Biochemist: The target is a universal stress protein from Actinomycetes, or possibly one domain of it. Where does the minibinder sit?

Structural biologist: Across several helices and neighboring loops, on a surface that mixes acidic side chains with hydrophobic patches. Every structure and every effect on binding here comes from computation, not experiment.

Biochemist: The target sequence is: MDAQRTVLVGTDGSASSFTAVERAARLAADTRADLVIVCAYQPLSGPELVRAQEELGEEAYQVVGSAPAEESLRAARARAEAQGAAHVQLRAVEGDPVTVLVRVARECSADLLVVGNRGLRSLAGRLLGSVPADVARKAGVDVLIVHTT

The starting binder is: SNLNFPEDDPELKKFVKKAEKKAKNYAGDKKAFRKFIREVRKYLKKKGVSTSDRKKFALLLIAIQRGEV

Each trial mutates the best binder so far, the template. What does L to H at position 60 do?

Structural biologist: It gives a better predicted binder and becomes the template. Neither side chain at this helix 3 position holds a steady contact with the target. Binder R66 gains a salt bridge to target E54, so the benefit may be indirect.

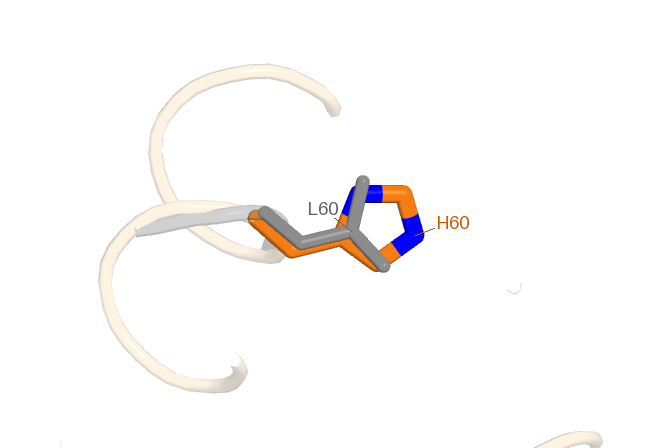
L to H at position 60, with no target residue near enough to draw; close-ups show old side chains in gray, new ones in orange and target residues in blue. Each close-up shows one of several predicted models, with close polar atoms joined by dashes; the discussion ignores those that don't recur across predictions.

Biochemist: Next come R to K at position 41, K to I at 45, T to W at 51 and K to R at 55.

Structural biologist: Predicted affinity is about the same, so the template stays. In helix 2, K41 keeps the salt bridge to target E71, while I45 gives it up. In helix 3, W51 trades a hydrogen bond to target S72 for broader packing, including against target C39 and Y41, and R55 keeps the lysine's contacts. Gains and losses may cancel.

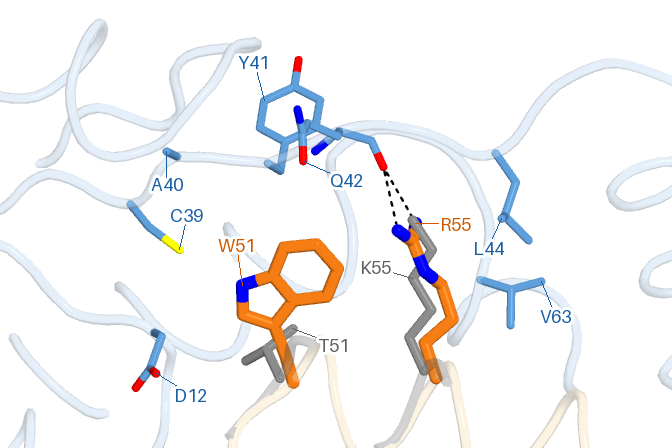
T to W at position 51 and K to R at 55, with target D12, C39, Y41, Q42, L44 and V63.

Biochemist: And Q to I at position 65?

Structural biologist: That is computed to be favorable and is carried forward. The helix 3 glutamine hydrogen-bonds to target E55; isoleucine packs against it instead, and binder I62 gains contact with target A52. A glutamate has a nonpolar stem, and covering it may be worth more than an exposed hydrogen bond.

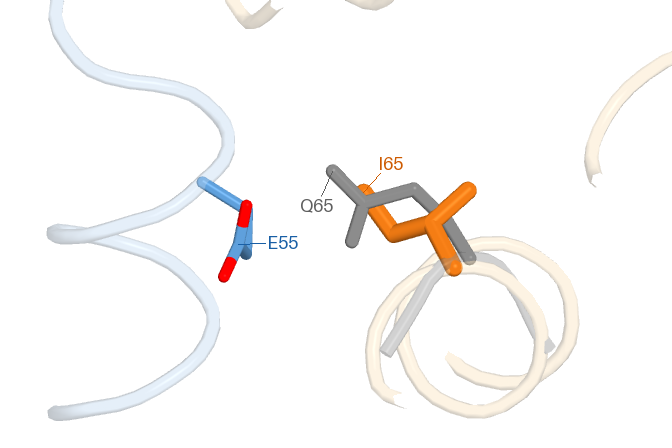
Q to I at position 65, with target E55.

Biochemist: What about R to K at position 41 by itself?

Structural biologist: Predicted affinity is lower, and arginine stays. Lysine still lies against target Q62 and hydrogen-bonds to its backbone, but the salt bridge to target E71 disappears. Lysine does make that bridge in the earlier combination, so arginine's longer reach may simply make it more dependable.

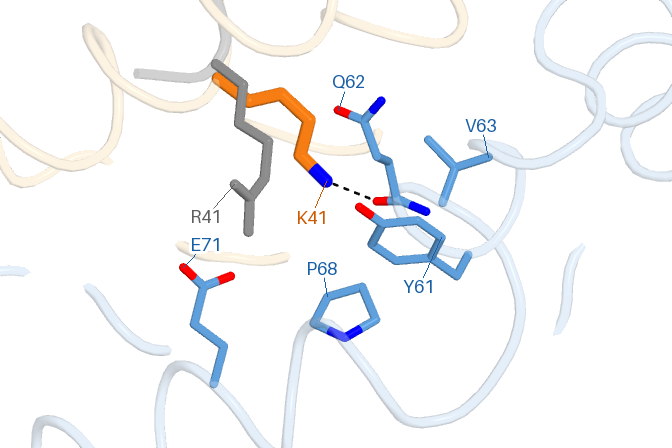
R to K at position 41, with target Y61, Q62, V63, P68 and E71.

Biochemist: Now take P to A at position 6, K to L at 30, K to Q at 45 and R to A at 66.

Structural biologist: The result is a much poorer predicted binder, and it is dropped. Binder R66 forms salt bridges with target E54 and E55, which alanine cannot. L30 replaces a hydrogen bond to target E54's backbone with packing on target E55, Q45 reduces a salt bridge with target E71 to a hydrogen bond, and A6 sits clear. Removing positive charge from an acidic surface is a plausible cause, though no single mutation can be blamed.

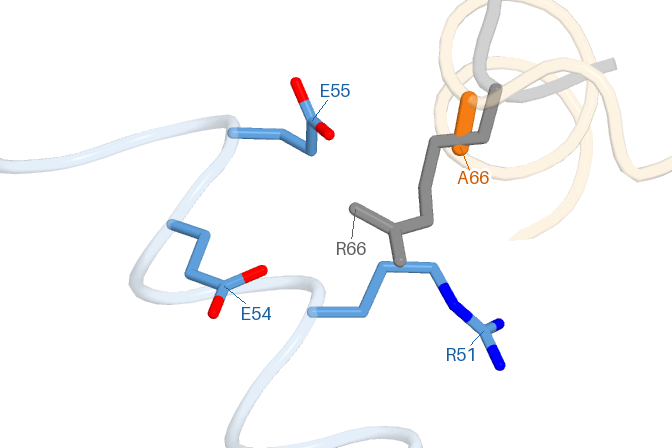
R to A at position 66, with target R51, E54 and E55.

Biochemist: How does P to A at position 6 fare alone?

Structural biologist: It is computed to be neutral, leaving the template as it is. The loop proline only grazes target R118, so there is little to lose. Binder K30's hydrogen bond to target E54 also lapses, suggesting that it is dispensable.

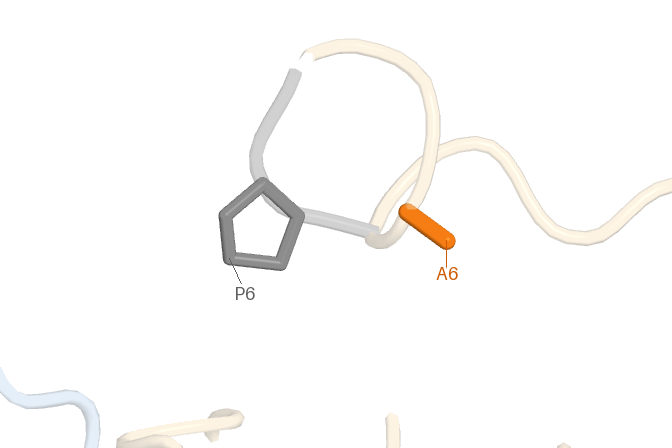
P to A at position 6, with the old binder laid onto the new pose and no target residue near enough to draw.

Biochemist: Then F to Y at position 33, K to V at 45, V to L at 49 and E to A at 68?

Structural biologist: Together they are expected to hurt badly, so none is kept. Binder F33, in helix 2, rests against target L56, whereas tyrosine hardly reaches it, perhaps because its hydroxyl suits that nonpolar spot poorly. V45 loses the salt bridge to target E71, and A68 the one to target R51. Loop position 49 stays peripheral. These losses can't be weighed separately here.

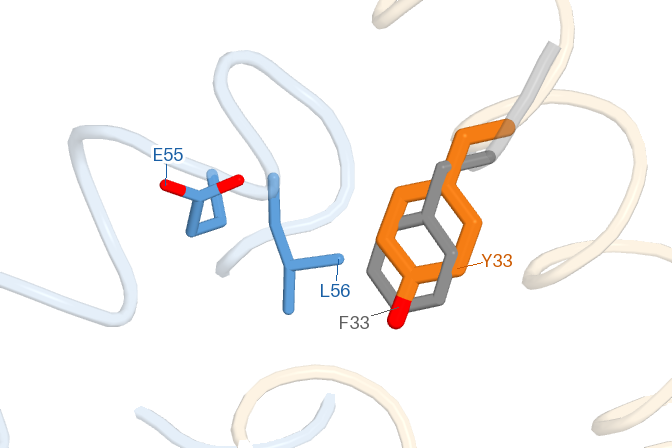
F to Y at position 33, with target E55 and L56.

Biochemist: What of D to N at position 29, S to E at 52, A to I at 58 and A to L at 63?

Structural biologist: Predicted affinity is higher, and all four enter the template. N29 stays off the interface, but the larger helix 3 side chains reach the target. E52 lies against target Q42 and hydrogen-bonds to its backbone, I58 packs against target V63, and L63 against target R51. Filling gaps probably helps, although the credit belongs to the group.

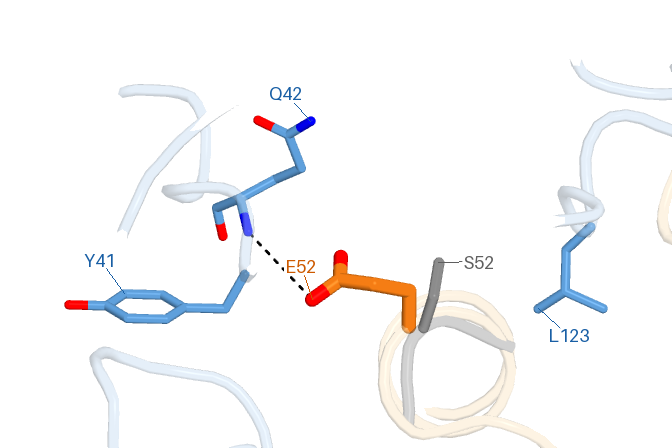
S to E at position 52, with target Y41, Q42 and L123.

Biochemist: And N to A at position 2?

Structural biologist: Predicted affinity hardly moves, so the template stands. This loop asparagine only brushes target L123, and alanine has no lasting contact.

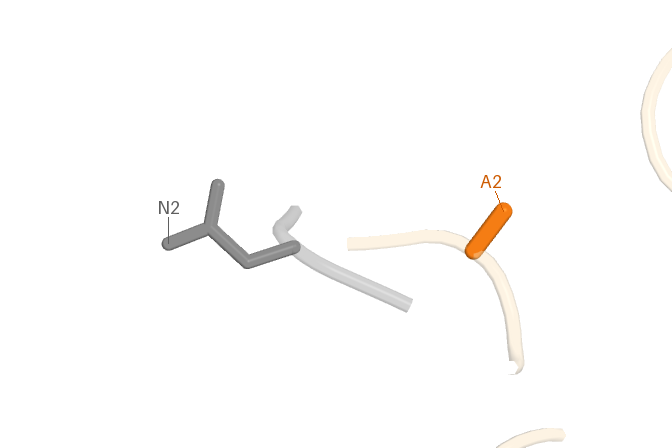
N to A at position 2, with the old binder laid onto the new pose and no target residue near enough to draw.

Biochemist: Consider N to Y at position 2, V to I at 49, T to I at 51 and L to A at 63.

Structural biologist: The set is computed to be neutral and isn't adopted. Binder I51 keeps the backbone-to-backbone hydrogen bond with target D12, replacing threonine's other hydrogen bonds with wider packing that includes target G13 and A69. A63 loses touch with target R51, while Y2 and I49 add little. Tryptophan at binder position 51 keeps that backbone bond too, so it may matter more than the side chain.

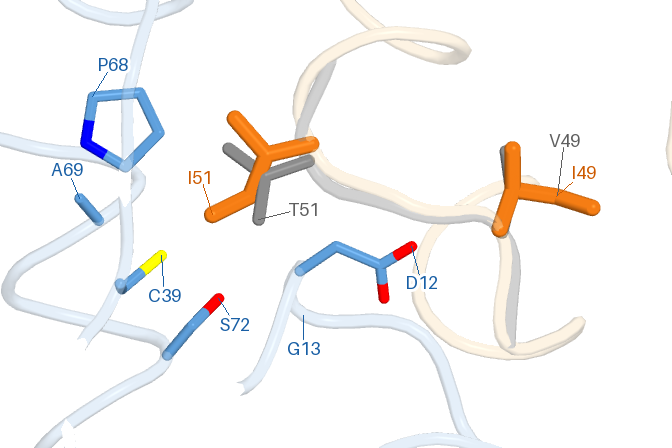
T to I at position 51 and V to I at 49, with target D12, G13, C39, P68, A69 and S72.

Biochemist: What happens with S to N at position 50?

Structural biologist: It is expected neither to help nor to hurt, and serine stays. Both small polar residues sit in the loop against target D12 and S14, apparently doing the same job.

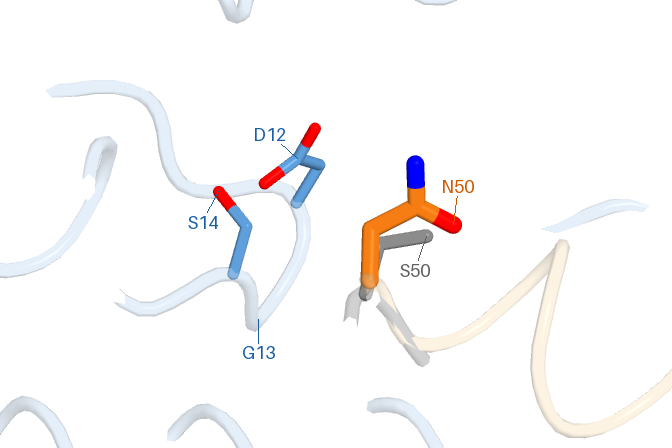
S to N at position 50, with target D12, G13 and S14.

Biochemist: And returning E to S at position 52?

Structural biologist: Predicted affinity is essentially unchanged, so the template keeps glutamate. Serine loses the contacts with target Q42, while binder K55 regains packing with target L44, and binder L59 with target V63. The glutamate therefore seems unnecessary for its group's gain.

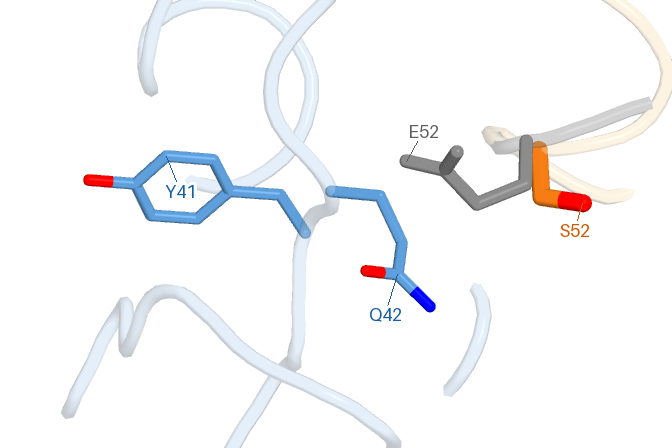
E to S at position 52, with target Y41 and Q42.

Biochemist: How about L to A at position 59?

Structural biologist: That makes a poorer predicted binder and is set aside. The helix 3 leucine packs against target L44, which alanine is too short to reach. Uncovering that hydrophobic side chain probably accounts for the cost.

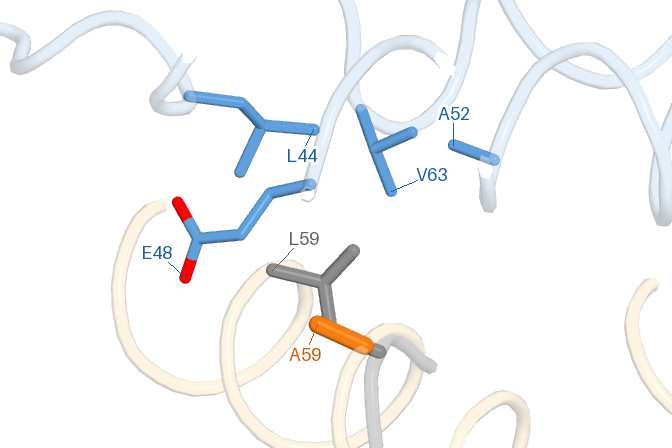
L to A at position 59, with target L44, E48, A52 and V63.

Biochemist: What does K to H at position 55 do?

Structural biologist: It is computed to be unfavorable, so lysine remains. Lysine hydrogen-bonds to the backbone of target Q42 and lies along target V63. Histidine keeps touching V63 but bonds to target Q62's backbone instead, and binder E52 loses its hold on target Q42 as well. Arginine preserves the original bond in the earlier combination, so a long, flexible donor seems to fit best.

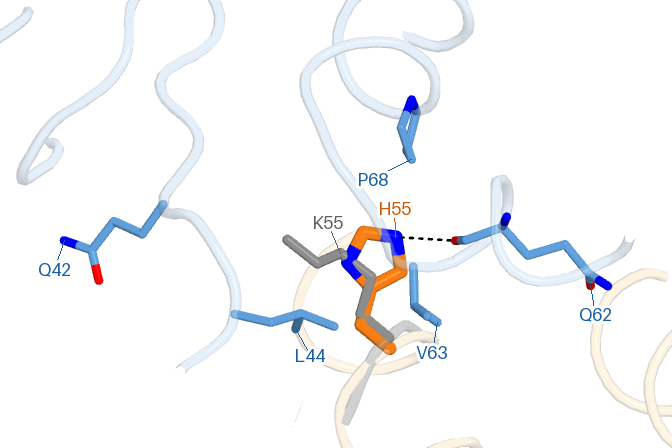
K to H at position 55, with target Q42, L44, Q62, V63 and P68.

Biochemist: And I to K at position 37?

Structural biologist: Predicted affinity is far lower, and the mutation is discarded. The helix 2 isoleucine packs against target L56. The lysine variant can't be placed reliably on the target, so its contacts are unknown. Burying a charge beside that leucine could be the problem, but the explanation is tentative.

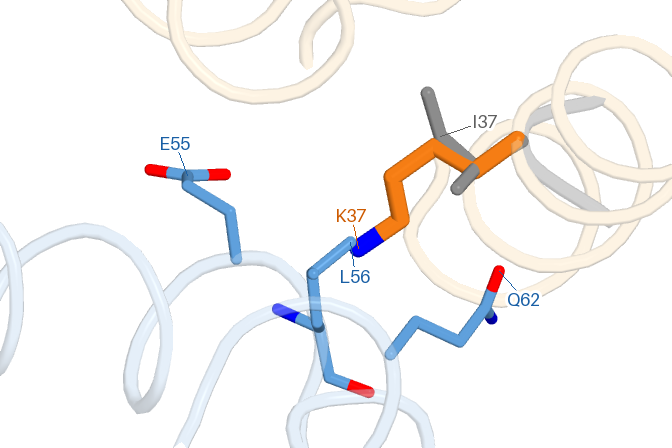
I to K at position 37, with the variant laid onto the earlier design's pose beside target E55, L56 and Q62.

Biochemist: What about K to Y at position 45?

Structural biologist: It is an equally good predicted binder, near enough, and the template is retained. Tyrosine gives up the salt bridge to target E71 and only skims target F18 and A75, while binder R41 gains a hydrogen bond to target Q62. The bridge from position 45 looks expendable, so its loss alone is unlikely to explain the earlier large drops.

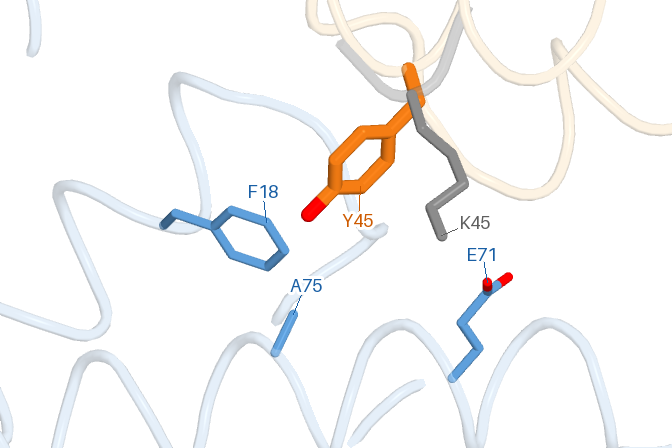
K to Y at position 45, with target F18, E71 and A75.

Biochemist: Which design comes out best overall?

Structural biologist: The template carrying N29, E52, I58, H60, L63 and I65. It is a far better predicted binder than the start, with a confidently modelled interface.

Its sequence is: SNLNFPEDDPELKKFVKKAEKKAKNYAGNKKAFRKFIREVRKYLKKKGVSTEDRKKFILHLILIIRGEV

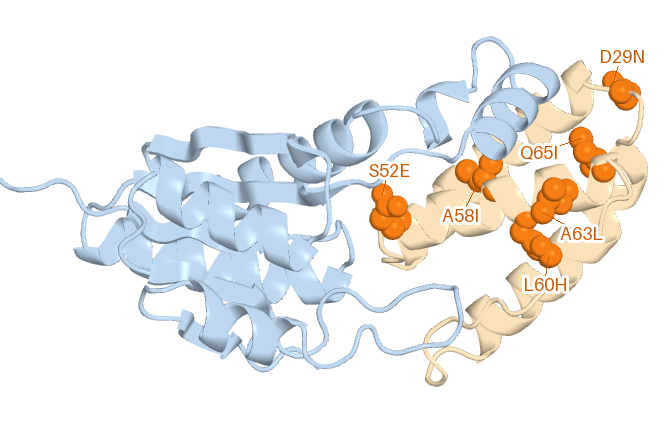
The final complex, with the target in pale blue, the binder in pale orange and side chains that differ from the start as orange spheres.

Biochemist: So what does this target want from a binder?

Structural biologist: The predictions favor hydrophobic cover bordered by long, basic side chains. Binder F33, I37 and I62 gather around target L56, binder L59 covers target L44, and binder I65 lies against target E55. Single mutations support the choices at 37, 59 and 65, while I58 and L63 have support only as part of a group.

Around that cover, the predictions favor arginine at binder position 41 for target E71, and a long donor at 55 for target Q42's backbone. The salt bridges from binder R66 to target E54 and E55, and from binder E68 to target R51, look worth preserving, although neither residue is tested alone. Histidine at 60 is preferred to leucine for reasons the contacts leave unclear.

Binder positions 2, 6, 45, 50 and 52 tolerate the single substitutions tried. The changes to avoid, on these predictions, are a charge at 37, a small side chain at 59, histidine at 55, lysine alone at 41, and stripping several charged contacts at once.